# Editing a minibinder against an FkbM family methyltransferase

The target is an FkbM family methyltransferase from Alphaproteobacteria, possibly just one domain of it.

Target sequence: MTQLVAAIMSRCDTQKPVIIDVGANVGLFTKAFVAASNKPKLVLAIEPSNYVYSILEIVTSNLSAVRCRKLALSHQDAEVQLKTPVKKSGSLRVGLSHIGGGDSAHAFIETVTARRLDDVLSDEAITNVDIVKIDVEGAEQFVLDGAPNLLHQMRPIWFIELVQGRADNFAGSAADIFAQFIGAGYDAYVLTDSYGWDQVSAIGEATDYLFVPSKA

The site spans the target's N-terminus and nearby helices and loops. It is largely hydrophobic (Val26, Leu28, Phe29, Tyr51, Ile55, Val59), with charges at Lys31, Glu137 and Glu161. The 72-residue binder met it with helices 1 and 2.

Starting binder: MRFFREFSDLFIRDFFKLLQKLGGGGSHREAFRRLFDLYLDILDEDTDFEDFEEIAEERFERYLERLRRRRR

The predicted pose of the binder on its target:
């Protein structure tokens, strides 16, 4: 975790970055960002589940740079259903939580508030963002649809999970999202085994992508 | 990465085991933060996930024993 976050932060020239952790879950990335050598000015941690959000707040409660918000992110404001798969033993598979989408015979359901990311940033008085991490289990297109100002004007570094073949997801394809970043003037990278970055021109077998604003 | 989802699921399971033993009072926040840090340290040891789960289980049980001896 430390090496991954250091690799992400190596692409950022800002000494005290503003970081948005979308799909913060239990706070793994949030805590790793705060512990990085480039101490962030702010980590805004966004997690929609009432259940998981309570854990996130506890885990980050001693970290003054962290703000937690209990929200889903989408293209419009709404009340939406968040579905979390449940093991036959009754344990939650929180890492697989998703908004809407296909049927699940064993799912825990929560009604949660969804907002546009651009509007959340405005409400928080955030006018500059250096890094955005997105891991929302197939809702990435909805997040991006709610963030045109962030994508086109603020132009942060994005670390985003894009998995081809999530055809059961309700949002657009991973390849379409990849192309959206390229068309918006970003360069794409994948992590190497030595925690470096290889530039790529198309989506492939990797599950995680770094998008960096093109310089030129 | 698959480790991050599996880390989260494992931590949530053990978070609630700890909650059952300590109760839901706010005075125990540090104990939960320390559990998180114990598991985070394993991730930074370049551990395979199968080894991670085994190591985490051993560290969790030792942590519970330490808390029992403190009569928390």
């Amino acid at each position: 975790m430390t090496q991954l976050v250091a690799a992400i932060m190596s692409r950022c020239d800002t000494q005290k970055p503003v970081i948005i952790d979308v799909g913060a879950n239990v706070g793994l990335f949030t805590k790793a960002f705060v512990a990085a050598s480039n101490k962030p000015k702010l980590v805004l941690a966004i997690e929609p589940s009432n259940y998981v959000y309570s854990i996130l707040e506890i885990v980050t409660s001693n970290l003054s740079a962290v703000r937690c918000r209990k929200l889903a992110l989408s293209h419009q404001d709404a009340e939406v259903q968040l579905k979390t798969p449940v093991k036959k033993s009754g344990s939650l598979r929180v890492g697989l939580s998703h908004i809407g989408g296909g049927d699940s015979a064993h799912a825990f359901i929560e009604t949660v508030t969804a907002r546009r990311l651009d509007d959340v940033l405005s409400d928080e008085a955030i006018t500059n963002v250096d890094i955005v991490k997105i891991d929302v289990e197939g809702a990435e297109q909805f997040v991006l649809d709610g963030a045109p100002n962030l994508l086109h004007q603020m132009r942060p570094i994005w670390f985003i999970e894009l998995v081809q073949g999530r055809a059961d997801n309700f949002a657009g394809s991973a390849a379409d999202i990849f192309a959206q970043f390229i068309g918006a003037g970003y360069d794409a990278y994948v992590l190497t085994d030595s925690y470096g970055w290889d530039q790529v021109s198309a989506i492939g077998e990797a599950t995680d992508y770094l998008f960096v604003p093109s310089k030129a | 990465m698959r480790f991050f989802r599996e880390f989260s699921d494992l931590f949530i399971r053990d978070f609630f085991k700890l909650l059952q033993k300590l109760g839901g009072g706010g005075s125990h926040r540090e104990a939960f933060r320390r559990l998180f840090d114990l598991y985070l340290d394993i991730l930074d040891e370049d551990t395979d996930f199968e080894d991670f789960e085994e190591i985490a289980e051993e560290r969790f049980e030792r942590y519970l024993e330490r808390l029992r001896r403190r009569r928390r």

All structures and binding effects here came from prediction, not from laboratory measurement. Each trial edited the best binder so far, called the reference, and was compared with it.

## Trial 1: R29K and L43A

As a result of R29K and L43A, much predicted affinity was lost. In helix 2, Arg29 had rested on target Ile58 and Leu43 on target Leu28. Shortening both may have removed useful packing, but the variant had no reliable pose to inspect.

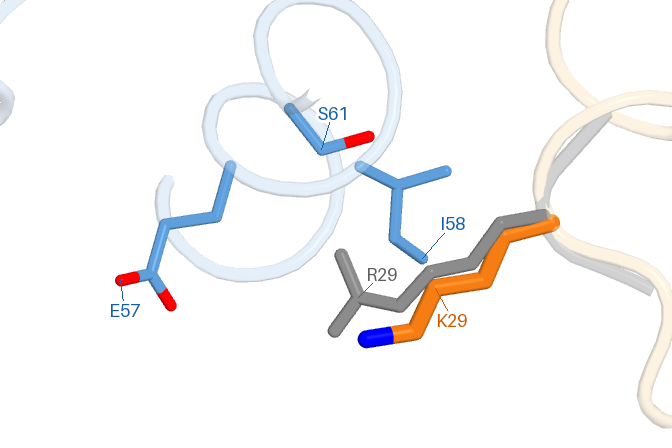
R29K near target Glu57, Ile58 and Ser61, with the old side chain gray, the new one orange and target residues blue. Here and below, any dashes link polar atoms that lie close in one sampled model; the text goes by what most predictions agree on, which may be fewer bonds.

## Trial 2: R5W and F36Y

With R5W and F36Y, the modelled grip was far worse. Binder Arg5 had formed salt bridges with target Glu137 and Glu161, which tryptophan cannot do. Binder Phe36 had nestled among target Val26, Gly27, Leu28, Lys31 and Val59, where an added hydroxyl might fit poorly. No dependable pose emerged.

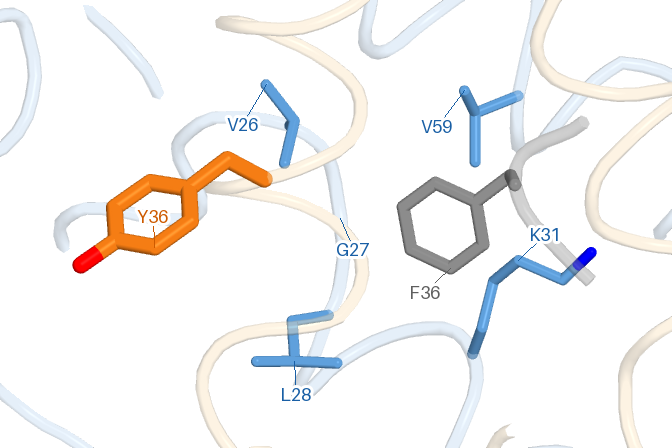
F36Y overlaid on the earlier pose, by target Val26, Lys31 and Val59.

## Trial 3: F11V, F15H and K17R

Relative to the reference, F11V, F15H and K17R gave a better predicted binder, and all were kept.

In helix 1, Phe11 had touched target Val26, Ile55 and Val59. Val11 retained only Val26, while binder Phe32 picked up the other two, perhaps using the freed space. Binder Phe15 had packed against target Ile55 and Ile58; His15 kept Ile55 and both packed against and hydrogen-bonded to target Tyr51, as a polar ring can. Position 17 had no steady contact either way. No edit's share was isolated.

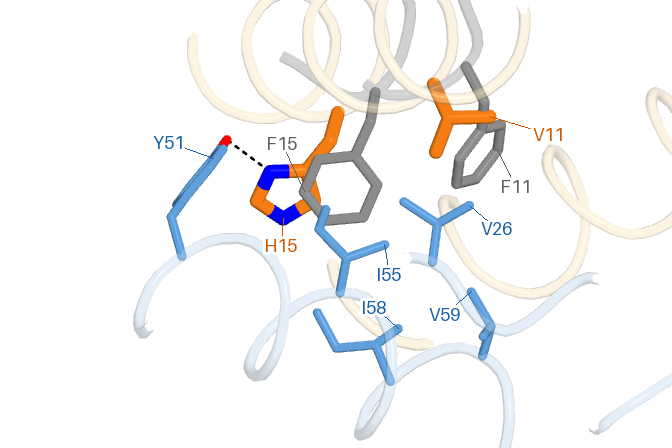
F15H and F11V with target Val26, Tyr51, Ile55, Ile58 and Val59.

## Trial 4: H15Y, R33Q and F36Y

With H15Y, R33Q and F36Y, predicted affinity fell sharply, and the pose became uncertain. The edits replaced binder His15, the partner of target Tyr51, shortened binder Arg33 against target Asn62, and again put a hydroxyl on binder Phe36. Any could have been responsible.

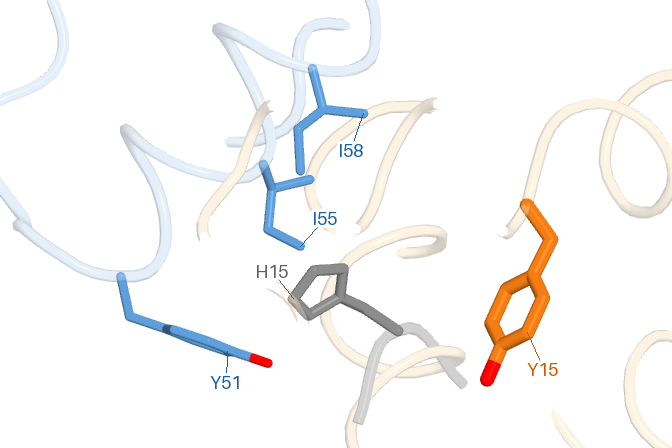
H15Y overlaid on the earlier pose, by target Tyr51, Ile55 and Ile58.

## Trial 5: R5P and L43F

R5P and L43F cost a great deal of predicted affinity, leaving no trustworthy pose. Proline removed binder Arg5's charge beside the target glutamates and could have distorted helix 1. Phenylalanine added bulk where binder Leu43 had met target Leu28.

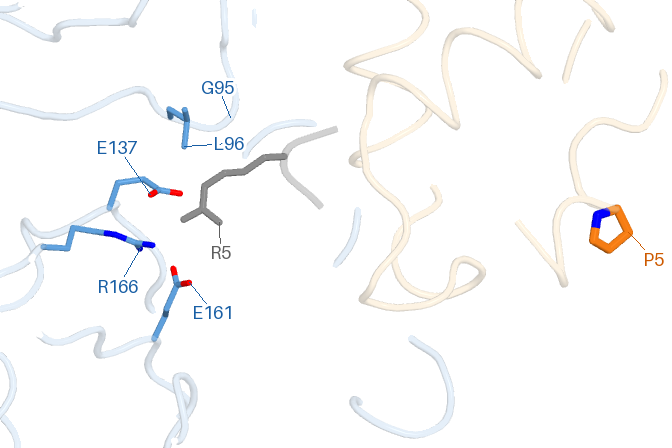
R5P overlaid on the earlier pose, near target Glu137, Glu161 and Arg166.

## Trial 6: F16Y, F36I and D37T

With F16Y, F36I and D37T, the binder was predicted to grip far worse. Binder Ile36 only grazed target Val59, where the ring had covered Val26, Lys31 and Val59. Neutral Thr37 lost the salt bridge from binder Asp37 to target Lys31. Binder Tyr16, like Phe16, just brushed target Tyr51.

The pose also shifted, separating binder Arg5 from target Glu161 and binder Leu43 from target Leu28. The helix 2 edits seemed the likelier cause.

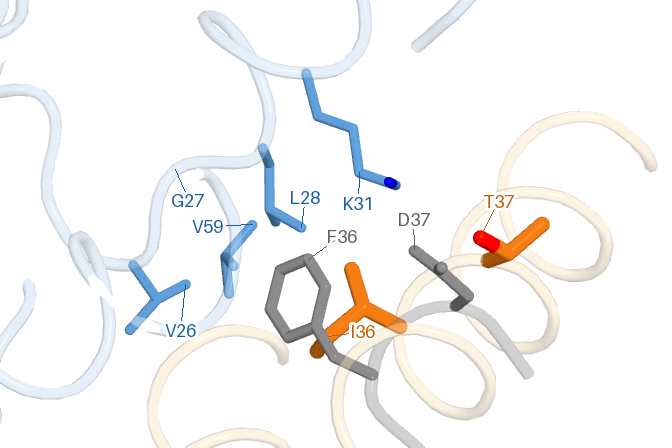
F36I and D37T by target Val26, Lys31 and Val59.

## Trial 7: R5D and H15W

Relative to the reference, R5D and H15W made a much poorer predicted binder, with no reliable pose. Aspartate put a negative charge where binder Arg5 had paired with the target glutamates, inviting repulsion. Tryptophan may have been too large for binder His15's place against target Tyr51 and Ile55.

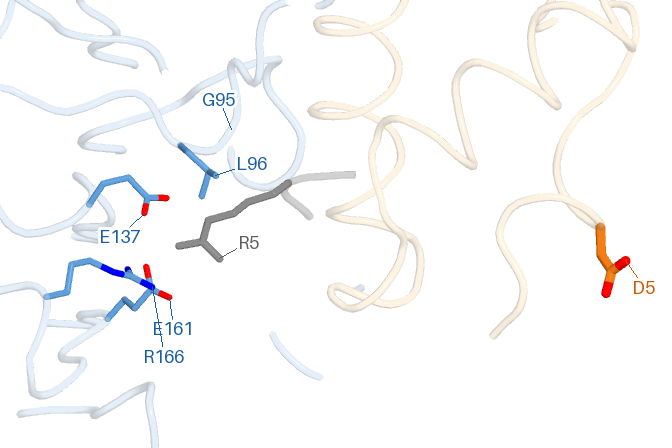
R5D overlaid on the earlier pose, near target Glu137, Glu161 and Arg166.

## Trial 8: M1K, V11Q and F36G

With M1K, V11Q and F36G, computed affinity dropped steeply. Binder Met1 had touched target Phe29, and binder Val11 target Val26; both became polar. Glycine removed binder Phe36's ring and probably weakened helix 2. Without a credible pose, these effects could not be separated.

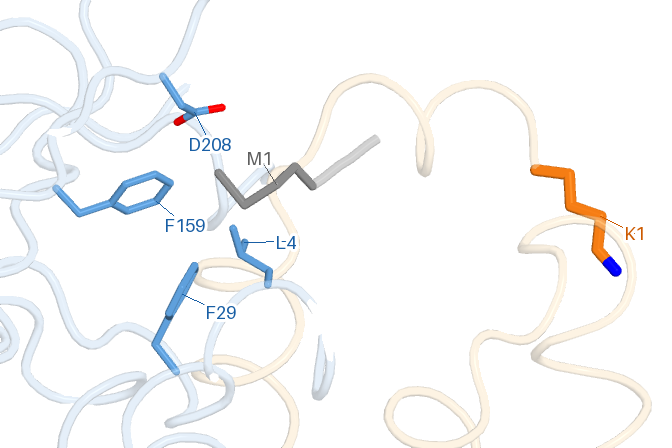
M1K overlaid on the earlier pose, near target Leu4, Phe29, Phe159 and Asp208.

## Trial 9: I12S and F32Y

As a result of I12S and F32Y, predicted affinity suffered heavily, and docking became uncertain. Binder Ile12 had sat among target Val26, Tyr51, Ile55 and Val94, a hydrophobic patch that serine would cover poorly. Tyrosine added a hydroxyl where binder Phe32 had met target Ile55 and Val59.

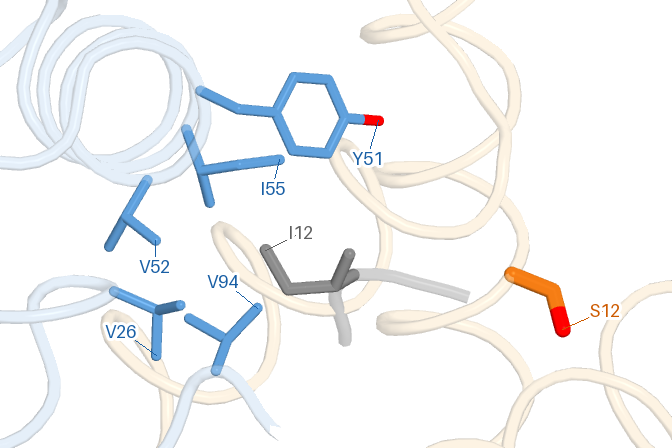
I12S overlaid on the earlier pose, among target Val26, Tyr51, Ile55 and Val94.

## Trial 10: E57D and E58A

With E57D and E58A, the modelled grip was about the same, so the reference stayed. Both positions lay in binder helix 3, without steady target contact before or after. Binder Asp44 gained a hydrogen bond to the backbone of target Met1, with no evident benefit.

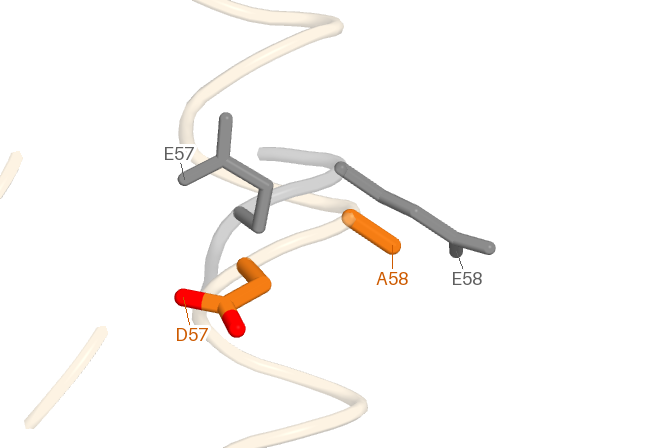
E57D and E58A, with no target residue close enough to draw.

## Trial 11: M1E, I12M and R33A

Against the reference, M1E, I12M and R33A produced a far poorer predicted binder whose placement was unreliable. Glutamate brought charge to binder Met1's contact with target Phe29, and alanine lacked binder Arg33's reach to target Asn62. Methionine kept position 12 hydrophobic but may have matched its patch less well than branched isoleucine.

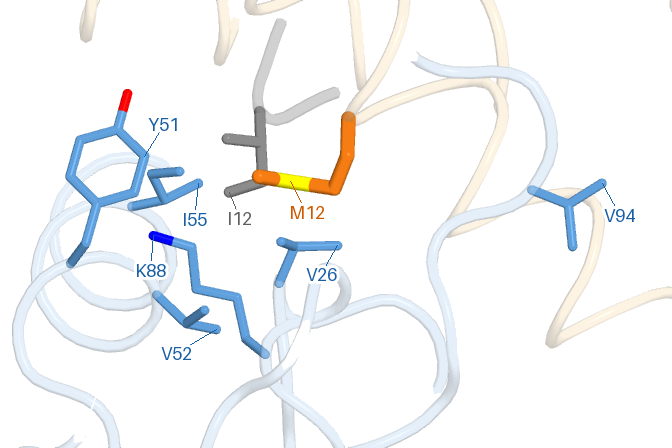
I12M among target Val26, Tyr51, Ile55 and Val94.

## Trial 12: S8N and R70K

With S8N and R70K, predicted affinity rose, and this became the reference. In helix 1, Ser8 had hydrogen-bonded to target Asn25 and touched Val26; the larger Asn8 packed against both without that bond. Position 70, in helix 3, made no steady contact either way.

Binder Asp44 gained the backbone hydrogen bond to target Met1, while binder Phe32 lost target Val59. That bond had also appeared in trial 10, so packing by Asn8 was the more plausible, though unproven, explanation.

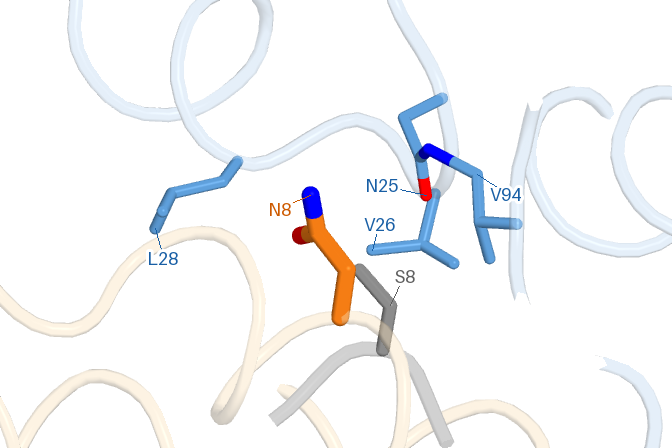
S8N by target Asn25, Val26, Leu28 and Val94.

## Trial 13: N8Y and H15W

N8Y and H15W brought a large loss of predicted affinity and no dependable pose. Big rings replaced binder Asn8, against target Asn25 and Val26, and binder His15, against target Tyr51 and Ile55. Crowding at either spot could have displaced helix 1.

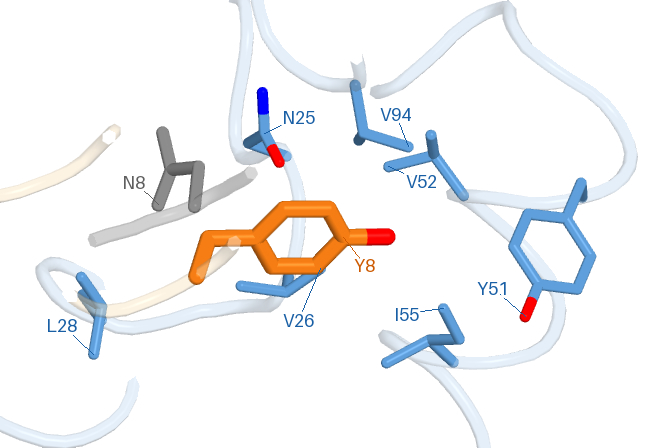
N8Y near target Asn25, Val26, Tyr51 and Val94.

## Trial 14: F36L and L43N

With F36L and L43N, the expected grip was much worse. Binder Leu36 kept target Val59 but lost Val26 and Lys31, suggesting that hydrophobicity alone could not replace the ring. Polar Asn43 gave up the contact with target Leu28, and neighboring binder Asp44 lost its hydrogen bonds to target Thr2.

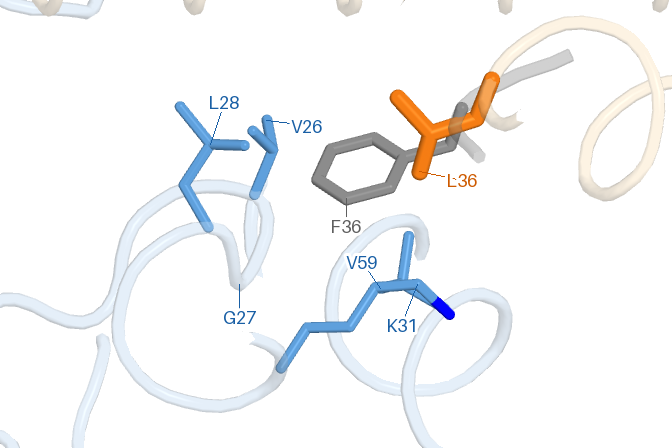
F36L by target Val26, Lys31 and Val59.

## Trial 15: F4W and F36K

Relative to the reference, F4W and F36K made the binder far weaker in prediction, with no credible pose. Binder Phe4 had fitted against target Met1, Leu4, Leu28 and Phe29, perhaps too snugly for tryptophan. Lysine traded binder Phe36's ring for a positive charge next to target Lys31.

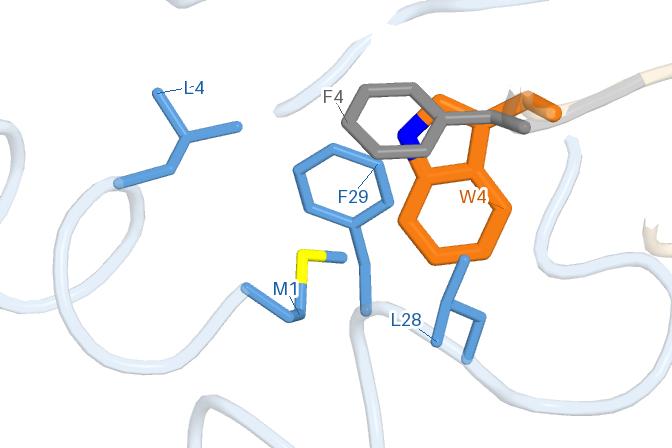
F4W overlaid on the earlier pose, among target Met1, Leu4, Leu28 and Phe29.

## Trial 16: V11A and H15G

With V11A and H15G, modelled affinity fell a long way. Binder Ala11 still touched target Val26, but Gly15 lost the hydrogen bond to target Tyr51, barely reached that residue and no longer met Ile55. This pointed toward position 15, where glycine might also have loosened the helix.

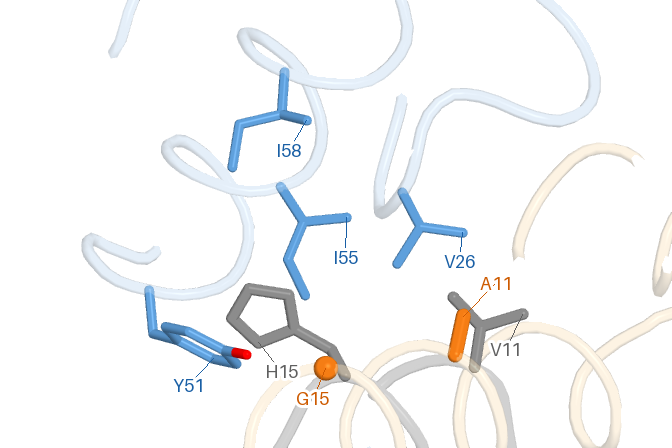
H15G and V11A by target Val26, Tyr51, Ile55 and Ile58.

## Trial 17: F16K and D46S

As a result of F16K and D46S, predicted affinity was gained, and both were kept. Binder Phe16 had only brushed target Tyr51, whereas Lys16 packed against it, perhaps helped by its long, flexible chain. Loop position 46 had no steady contact either way. Binder Arg5 also gained contact with target Gly95, and binder Phe32 regained target Val59. Neither edit was tested alone.

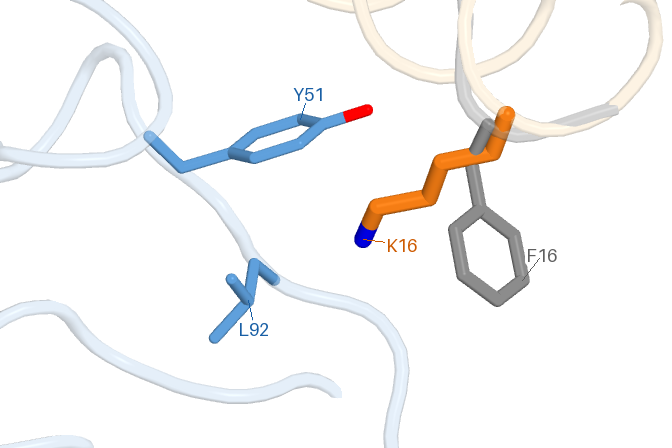
F16K near target Tyr51 and Leu92.

## What the target wants from a binder

The best design came from trial 17 and carried S8N, F11V, F15H, F16K, K17R, D46S and R70K. It was predicted to bind far better than the start, with a confidently modelled interface.

Final binder: MRFFREFNDLVIRDHKRLLQKLGGGGSHREAFRRLFDLYLDILDESTDFEDFEEIAEERFERYLERLRRKRR

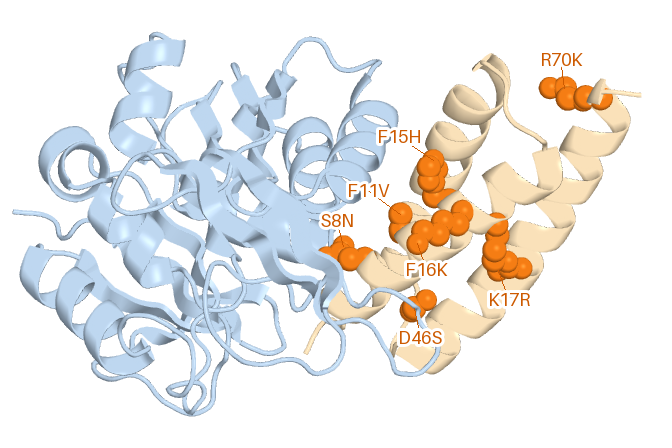
The final complex, with the target pale blue, the binder pale orange and side chains changed from the start as orange spheres.

Since edits always came in groups, single-position preferences remained inferences. The predictions favored a hydrophobic center on the binder: Phe4 against target Leu28 and Phe29, Val11 and Ile12 against Val26, Phe32 against Ile55 and Val59, Phe36 across Val26, Lys31 and Val59, and Leu43 on Leu28.

Around it, they favored polar side chains matched to their partners: binder Arg5 at target Glu137, Asn8 at Asn25, His15 and Lys16 at Tyr51, Arg33 at Ser61 and Asn62, Asp37 at Lys31, and Asp44 at the target's N-terminus.

They disfavored every variant that replaced binder Phe36, Arg5, Ile12, His15 or Leu43, and those with larger rings at positions 4 or 8. The changes to avoid appeared to be lost charge pairs, trimmed hydrophobic contacts at 12, 36 and 43, and polar groups in the hydrophobic center.